# Designing a minibinder against a DUF4926 protein

Target, a bacterial DUF4926 domain-containing protein: MKLLDIVALTEDLPEQQLCKGQVGTIVEVYDFENFEVEFVDLQGKTYAVETLSANQVIHLHYQRLSRSTK

Starting binder, 81 residues: SLEGLGPKESREVYEQAWKYAQTFNQVAEVHRNHLKELKEAGRATPEIITQAYYEFRDDLRDNGEELIEEDLFEEFMILNQ

Predicted complex (target, then binder):
């Protein structure tokens, strides 16, 4: 996983008020197993920043559709 | 936008990732609530859940985002827990 990868939680983190399936963005990589993930609310305000391990998230491999056509 | 962005290229990539995550969470929230309602009504049959999966995928596509199939299915299963 690398900076700006999109990840989703696989478990609830109730102490941080985070739910499984919530999507965040990697903002810091400490090593291949530990990284900082930022979660934003629907208005784009930073909601939480958490240090997470690889087994707490899935990496969402997305394909951006072309915006220059159609 | 996020504080502490580096060079202009990093900022552009960061803003796109941020917007993607925001859009994804909006779609995911709608579908999480829909699945919850189906379960509470006792209507979470396999056929209905399968239809909900395709609706989730279509909503993401309508918002200009597409996941690889494995990630799409895995995220949907997390929402459906």
């Amino acid at each position: 996983m690398k900076l700006l990868d999109i990840v989703a939680l696989t478990e609830d983190l109730p102490e941080q008020q985070l739910c499984k399936g919530q999507v965040g963005t990697i903002v810091e990589v400490y090593d291949f197993e530990n990284f900082e993930v930022e979660f934003v609310d629907l208005q784009g305000k930073t909601y939480a920043v958490e240090t997470l391990s690889a087994n707490q998230v899935i990496h969402l491999h997305y394909q951006r559709l072309s915006r220059s056509t159609k | 936008s996020l504080e502490g962005l580096g060079p202009k290229e990093s900022r552009e990539v960061y803003e796109q990732a941020w917007k993607y995550a925001q859009t994804f969470n909006q779609v995911a929230e709608v579908h999480r609530n829909h699945l919850k309602e189906l379960k509470e009504a006792g209507r979470a049959t396999p056929e209905i859940i399968t239809q909900a999966y395709y609706e989730f995928r279509d909503d993401l596509r309508d918002n200009g985002e597409e996941l690889i199939e494995e990630d799409l299915f895995e995220e949907f299963m997390i929402l459906n827990q």

The binder's first helix lies across target strand residues L4, V23, E38 and V40 and reaches the target loop at L42 and G44. A short binder strand and the loop after it pair with the target backbone at Q63 and H61. The third helix meets target K20, G21, I58 and L60.

All structures and outcomes here are computed predictions, not laboratory measurements. Each mutant is built on the best design so far, and residues belong to the binder unless marked as the target's.

## The first helix and the paired strand

Q: Were the binder to carry Y14N, Y20Q and E65L, how would it fare relative to the starting design?

A: Likely worse. Y14 rests on target L4 and hydrogen bonds to target E38, while Y20 lies against target Y62, which E65 only grazes. The mutant cannot be placed reliably. Losing two aromatic rings may cost packing, but the changes are not separated here.

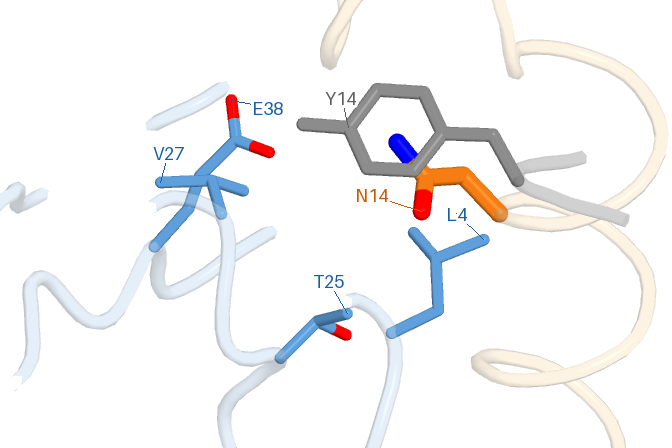
Y14N near target L4 and E38, with the old side chain gray, the new one orange and target residues blue. Throughout, dashed lines are the polar contacts of just the one model drawn; the text goes by what most predictions agree on, which may be fewer bonds.

Q: E66H with D71I would impair recognition of the target. True?

A: True, recognition is predicted to suffer. E66 pairs its backbone with target Q63, and D71 hydrogen bonds to both the backbone and side chain of target H61. No dependable complex emerges, plausibly because isoleucine cannot supply the aspartate's hydrogen bonds.

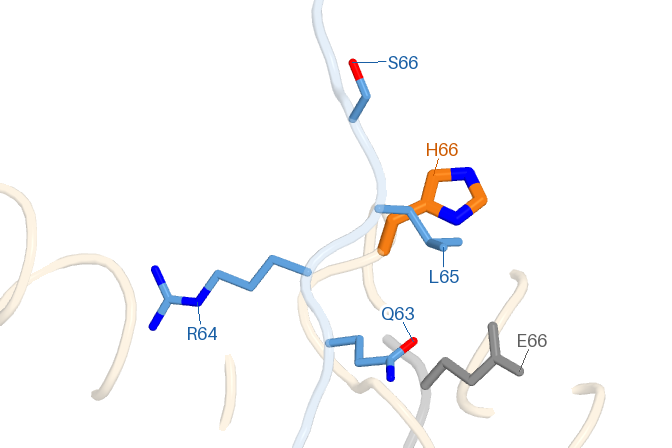
E66H, laid onto the earlier design's pose, near target Q63, R64 and L65.

Q: Rank E65L against the best design so far: which binds more strongly?

A: The mutant is predicted to be far stronger, and E65L is carried forward. Both side chains merely brush target Y62, so the contacts do not explain the gain. Its success alone suggests that the tyrosine changes caused the first mutant's setback.

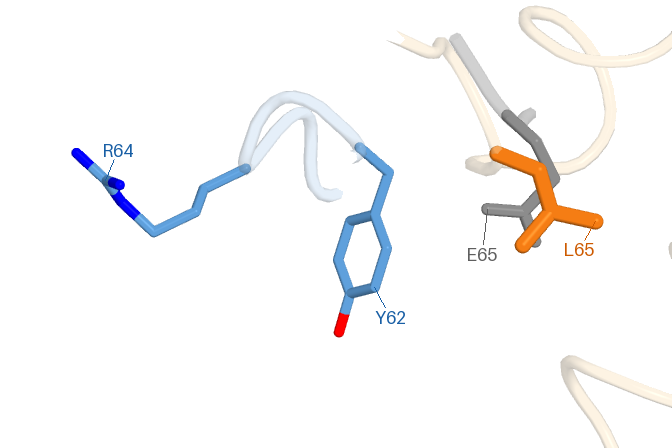
E65L beside target Y62 and R64.

Q: Predict the effect of R32K with D71N on complex formation.

A: It is predicted to be strongly disfavored. R32 hydrogen bonds to the backbone of target K20, and D71 to target H61. The mutant's placement is uncertain. Even conservative changes may disrupt such bonds: lysine is shorter than arginine, and asparagine loses aspartate's charge and swaps an acceptor for a donor.

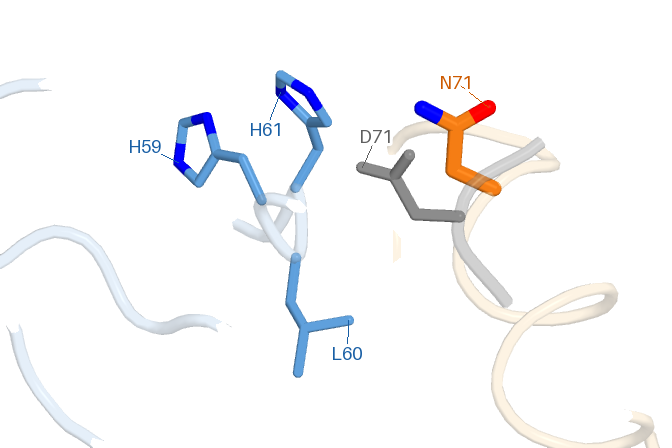
D71N beside target H59, L60 and H61.

Q: In what direction, if any, would Y20F with N25Y move binding?

A: Sharply downward, by prediction. Y20 now only skims target Y62, whereas N25 sits against target V23 and hydrogen bonds to its backbone. With no reliable structure for the mutant, crowding by tyrosine at position 25 remains a guess.

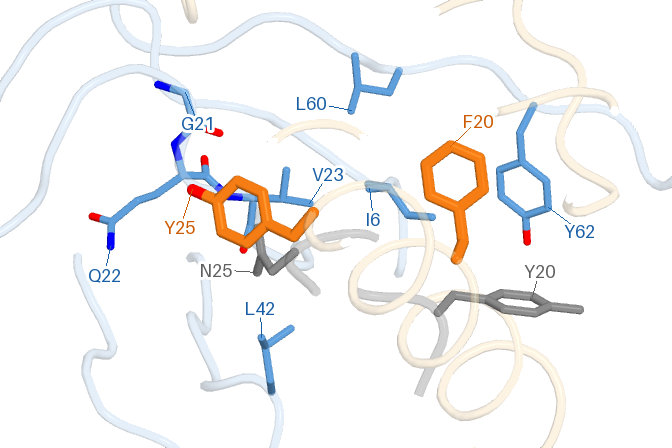
N25Y and Y20F with target V23, L42 and Y62.

Q: Is the interaction likely to be reinforced by Y14M, Q26W and I68H?

A: No, it is expected to be badly undermined. Y14 covers target L4 and V27, Q26 hydrogen bonds to the backbone of target L42, and I68 lies against target H61 and Q63. The changes alter three separate patches, and no trustworthy arrangement remains to show which matters most.

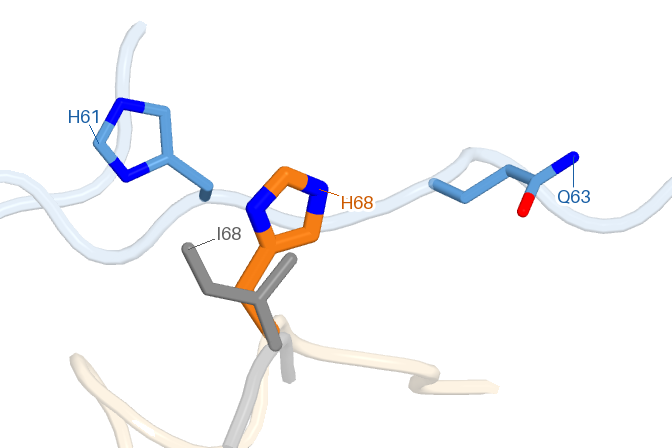
I68H beside target H61 and Q63.

Q: Were the binder to carry V13L and W18R, how would it fare against the best design so far?

A: Far better in the prediction, and both changes are kept. W18 leans on target V40. R18 instead forms a salt bridge with target E38 and hydrogen bonds to target T46 and the backbone of target G44. L13 touches target L4 less than V13 does. Arginine, a charged donor among acceptors, is the likelier contributor, though it is not tested alone.

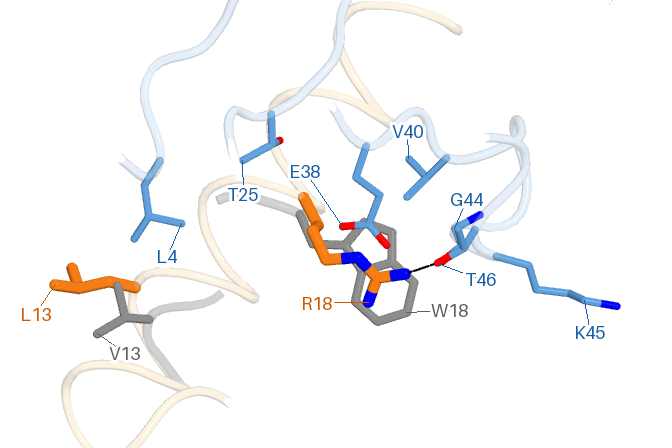
W18R and V13L with target L4, E38, G44 and T46.

## The chain ends and the helical faces

Q: S1R, Y20M and Q81E together would impair recognition. True?

A: True, predicted recognition declines. R1 gives up the faint contacts of S1, M20 settles against target Y62, and E81 turns a hydrogen bond with target K20 into a salt bridge. These contacts do not explain the decline, and a new salt bridge evidently guarantees nothing.

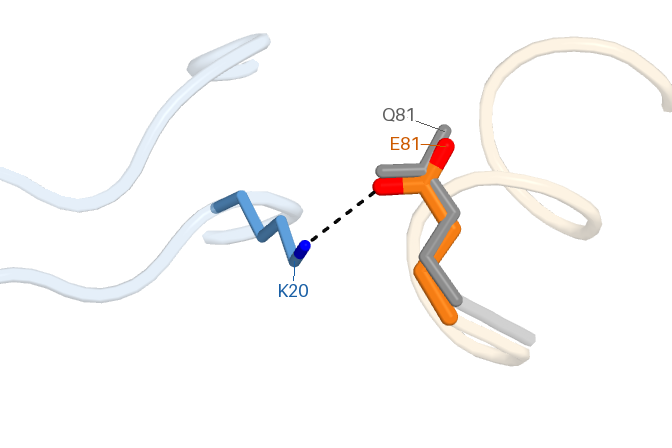
Q81E beside target K20.

Q: Rank the mutant with E3H, A21Y and N25I against the best design so far: which binds more strongly?

A: The best design so far, by a wide predicted margin. E3 has no stable contact, A21 just reaches target V23 and T25, and N25 bonds to the backbone of target V23. The mutant has no convincing bound position. Tyrosine may be too bulky here, and isoleucine cannot replace the asparagine's hydrogen bond.

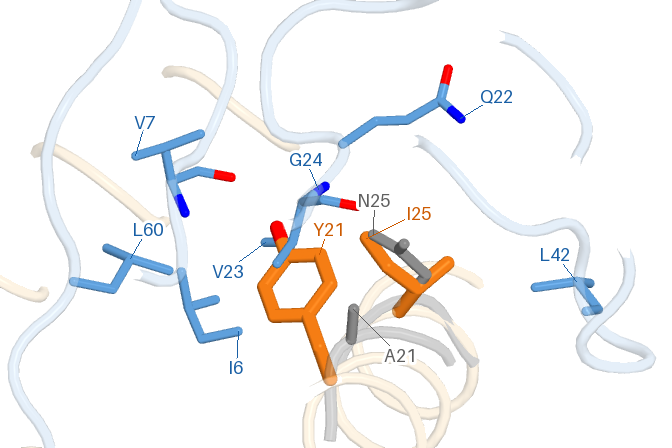
A21Y and N25I, laid onto the earlier design's pose, near target I6, V23 and L42.

Q: Predict the effect of L79E on complex formation.

A: It is predicted to be heavily disfavored. L79 rests on target G21, but E79 finds no lasting partner, and both R32 and Q81 lose their hydrogen bonds to target K20. A charge in place of nonpolar packing seems to loosen the hold on this target loop.

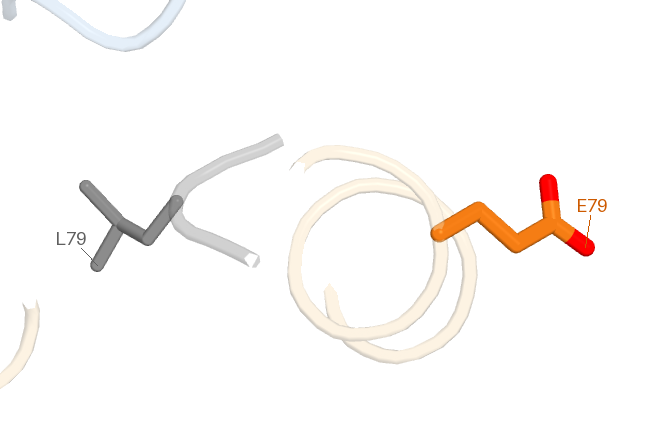
L79E, with the old binder laid onto the new pose.

Q: In what direction, if any, would L2F with A17L move binding?

A: Predicted binding stays about level, and neither change is kept. Position 2 moves from target V27 to target L3 and L4, while L17 fits more closely than alanine against target L4 and I6. Elsewhere, E74 leaves target I58. The added nonpolar packing brings no clear net benefit.

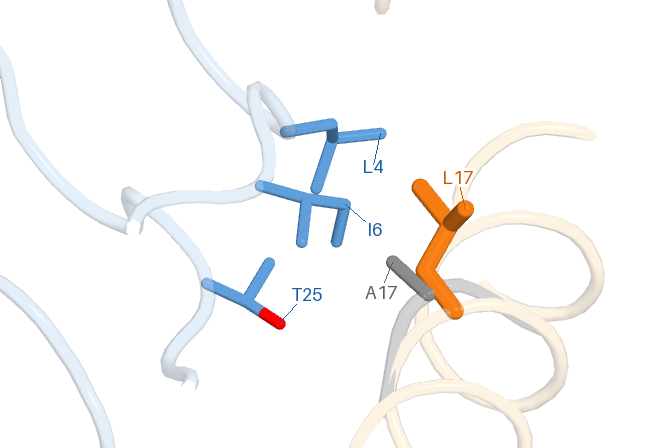
A17L beside target L4, I6 and T25.

Q: Is the interaction likely to be reinforced by S1N, L13Y and Y14H?

A: No, it is predicted to weaken. Positions 1 and 13 make little contact either way, and H14 still meets target L4 and hydrogen bonds to target E38. However, R18 loses its hydrogen bonds to target G44 and T46, as does Q81 to target K20, so the cost may be indirect.

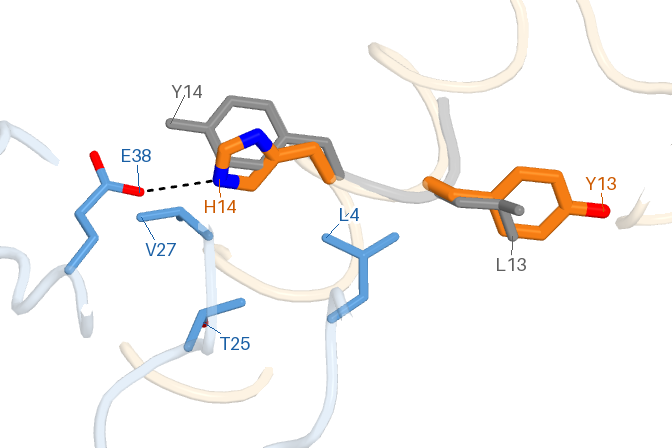
Y14H and L13Y with target L4, V27 and E38.

Q: Were the binder to carry A21S, how would it compare with the best design so far?

A: Likely on par, so alanine stays. Serine turns light contacts into packing against target V23 and a hydrogen bond to target T25. That bond may only repay the cost of taking the hydroxyl out of water.

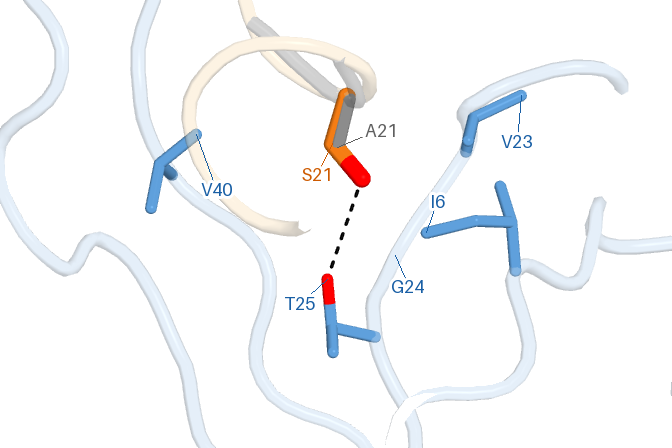
A21S beside target V23, G24 and T25.

## Around the strand and the third helix

Q: E66L would impair recognition of the target. True?

A: Not true; predicted recognition holds steady, and the change is not kept. Side-chain packing moves from target Q63 to target R64, while the backbone pairing with target Q63 survives. This position appears to work mainly through its backbone.

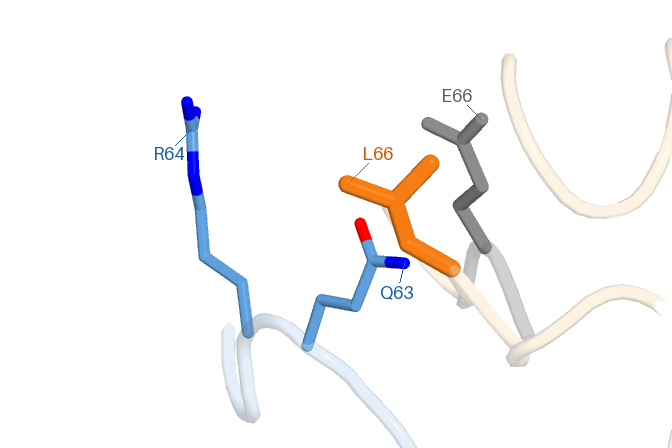
E66L beside target Q63 and R64.

Q: Rank the mutant with N25I, D71T and E75N against the best design so far: which binds more strongly?

A: The best design so far is predicted to be much stronger. I25 adds packing against target V40 and L42 but forfeits the hydrogen bond to target V23. T71 lets go of target L60 and H61, and N75 shifts from target G21 to target I58 and L60. The new packing apparently cannot make up for the lost hydrogen bonds.

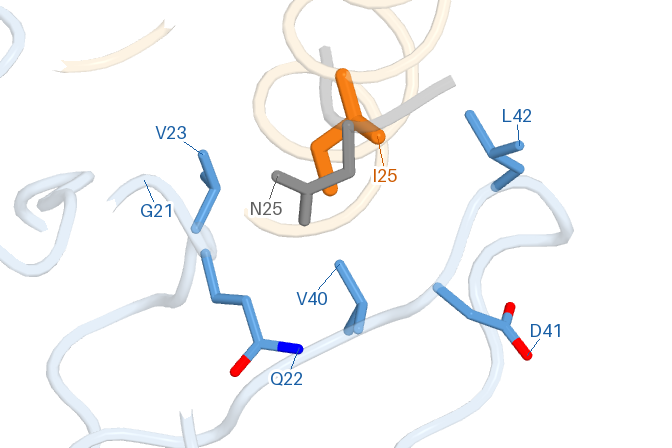
N25I among target V23, V40 and L42.

Q: Predict the effect of S1N with E75W on complex formation.

A: It is predicted to be greatly disfavored. N1 remains peripheral, and W75 keeps the contact with target G21 and adds a hydrogen bond to its backbone. Yet L79 moves off that glycine, and Q81 trades its side-chain hold on target K20 for a backbone bond. The large ring may displace its neighbors.

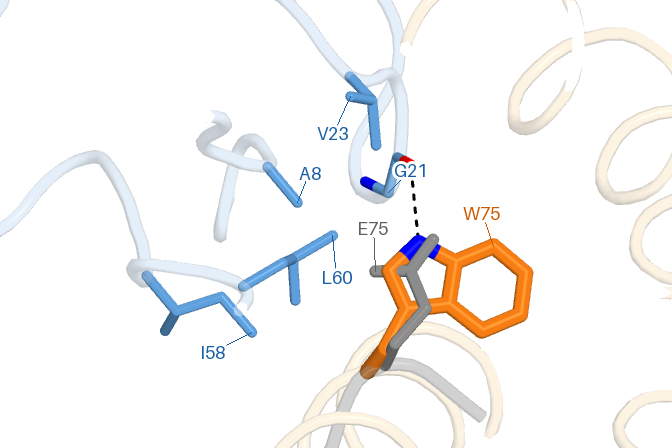
E75W among target G21, V23, I58 and L60.

Q: In what direction, if any, would F24V with I78Q move binding?

A: Far downward, as modelled. V24 still touches target V23 but, unlike phenylalanine, misses target L60. Q78 loses the isoleucine's contacts with target T10 and K20. The binder shifts, and R32 and D71 lose hydrogen bonds to the target backbone, suggesting that one or both nonpolar residues help seat it.

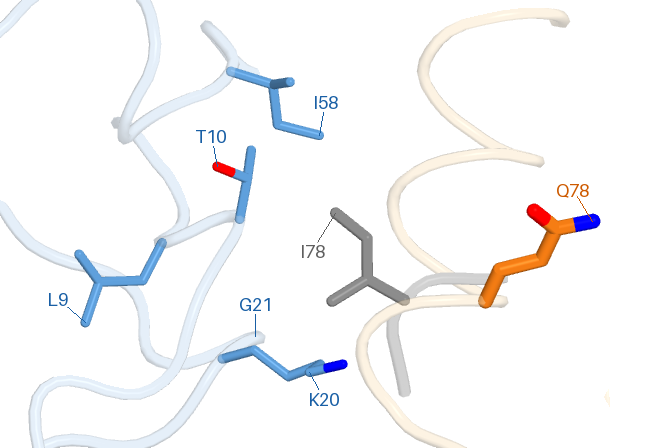
I78Q near target T10, K20 and I58.

Q: Is the interaction likely to be reinforced by L13V, Y20D and E75L?

A: Yes, it is predicted to strengthen, and all three changes are kept. V13 restores packing against target L4. Where Y20 only grazes target Y62, D20 hydrogen bonds to it and forms a salt bridge with target R64. L75 leaves target G21 for nonpolar target L60. Each pairing makes chemical sense, but none can be credited alone.

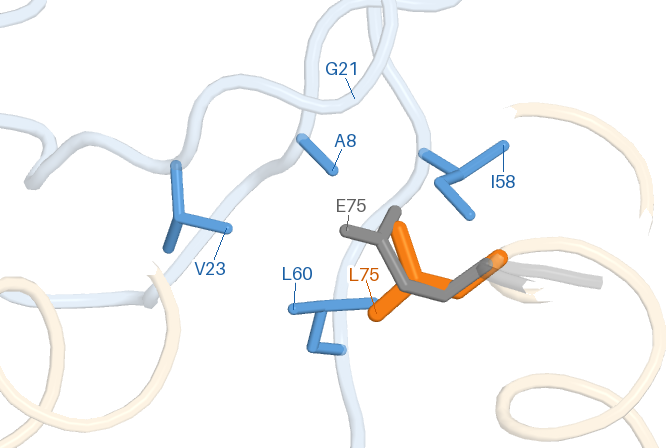
E75L among target G21, V23, I58 and L60.

Q: Were the binder to carry L2Y, Q16D and L67T, how would it fare against the best design so far?

A: Likely far worse. Positions 2 and 16 lose their contacts with target L4 and R64, respectively. T67 exchanges packing against target L60 for a hydrogen bond to the backbone of target H61. The binder shifts and V13 and Y14 leave target L4, so the lost contacts may have helped align it.

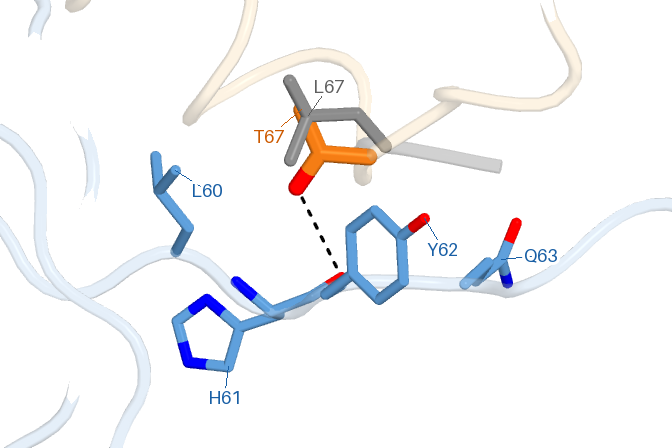
L67T beside target L60, H61 and Y62.

## The whole interface

The best design overall combines W18R, Y20D, E65L and E75L, with position 13 back at valine. It is predicted to bind far better than the start, with a confidently modelled interface.

Its sequence: SLEGLGPKESREVYEQARKDAQTFNQVAEVHRNHLKELKEAGRATPEIITQAYYEFRDDLRDNGLELIEEDLFELFMILNQ

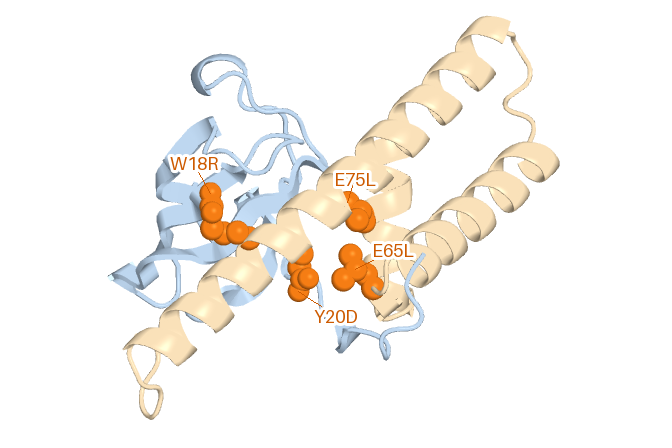
The final complex, with the target pale blue, the binder pale orange and side chains that differ from the start as orange spheres.

The predictions favor nonpolar side chains around target L60, supplied by F24, L67 and L75, with V13 and Y14 covering target L4 and I78 against target T10 and K20. Leucine is strongly preferred to glutamate at positions 65 and 79, although contacts do not explain the former.

Around this packing, they favor matched polar groups: R18 facing target E38, D20 facing target Y62 and R64, N25 and R32 bonding to the target backbone, and D71 holding target H61. These preferences are inferred from combined changes. Backbone pairing through positions 66 and 68 completes the interface, and there is room for leucine at 66 or serine at 21.

The predictions argue against a negative charge at 79 and, less directly, against replacing Y14, N25 or D71, putting bulky rings at 21 or 75, shrinking F24, or making L67 or I78 polar. An added contact is not enough to favor a design, especially when existing hydrogen bonds are lost.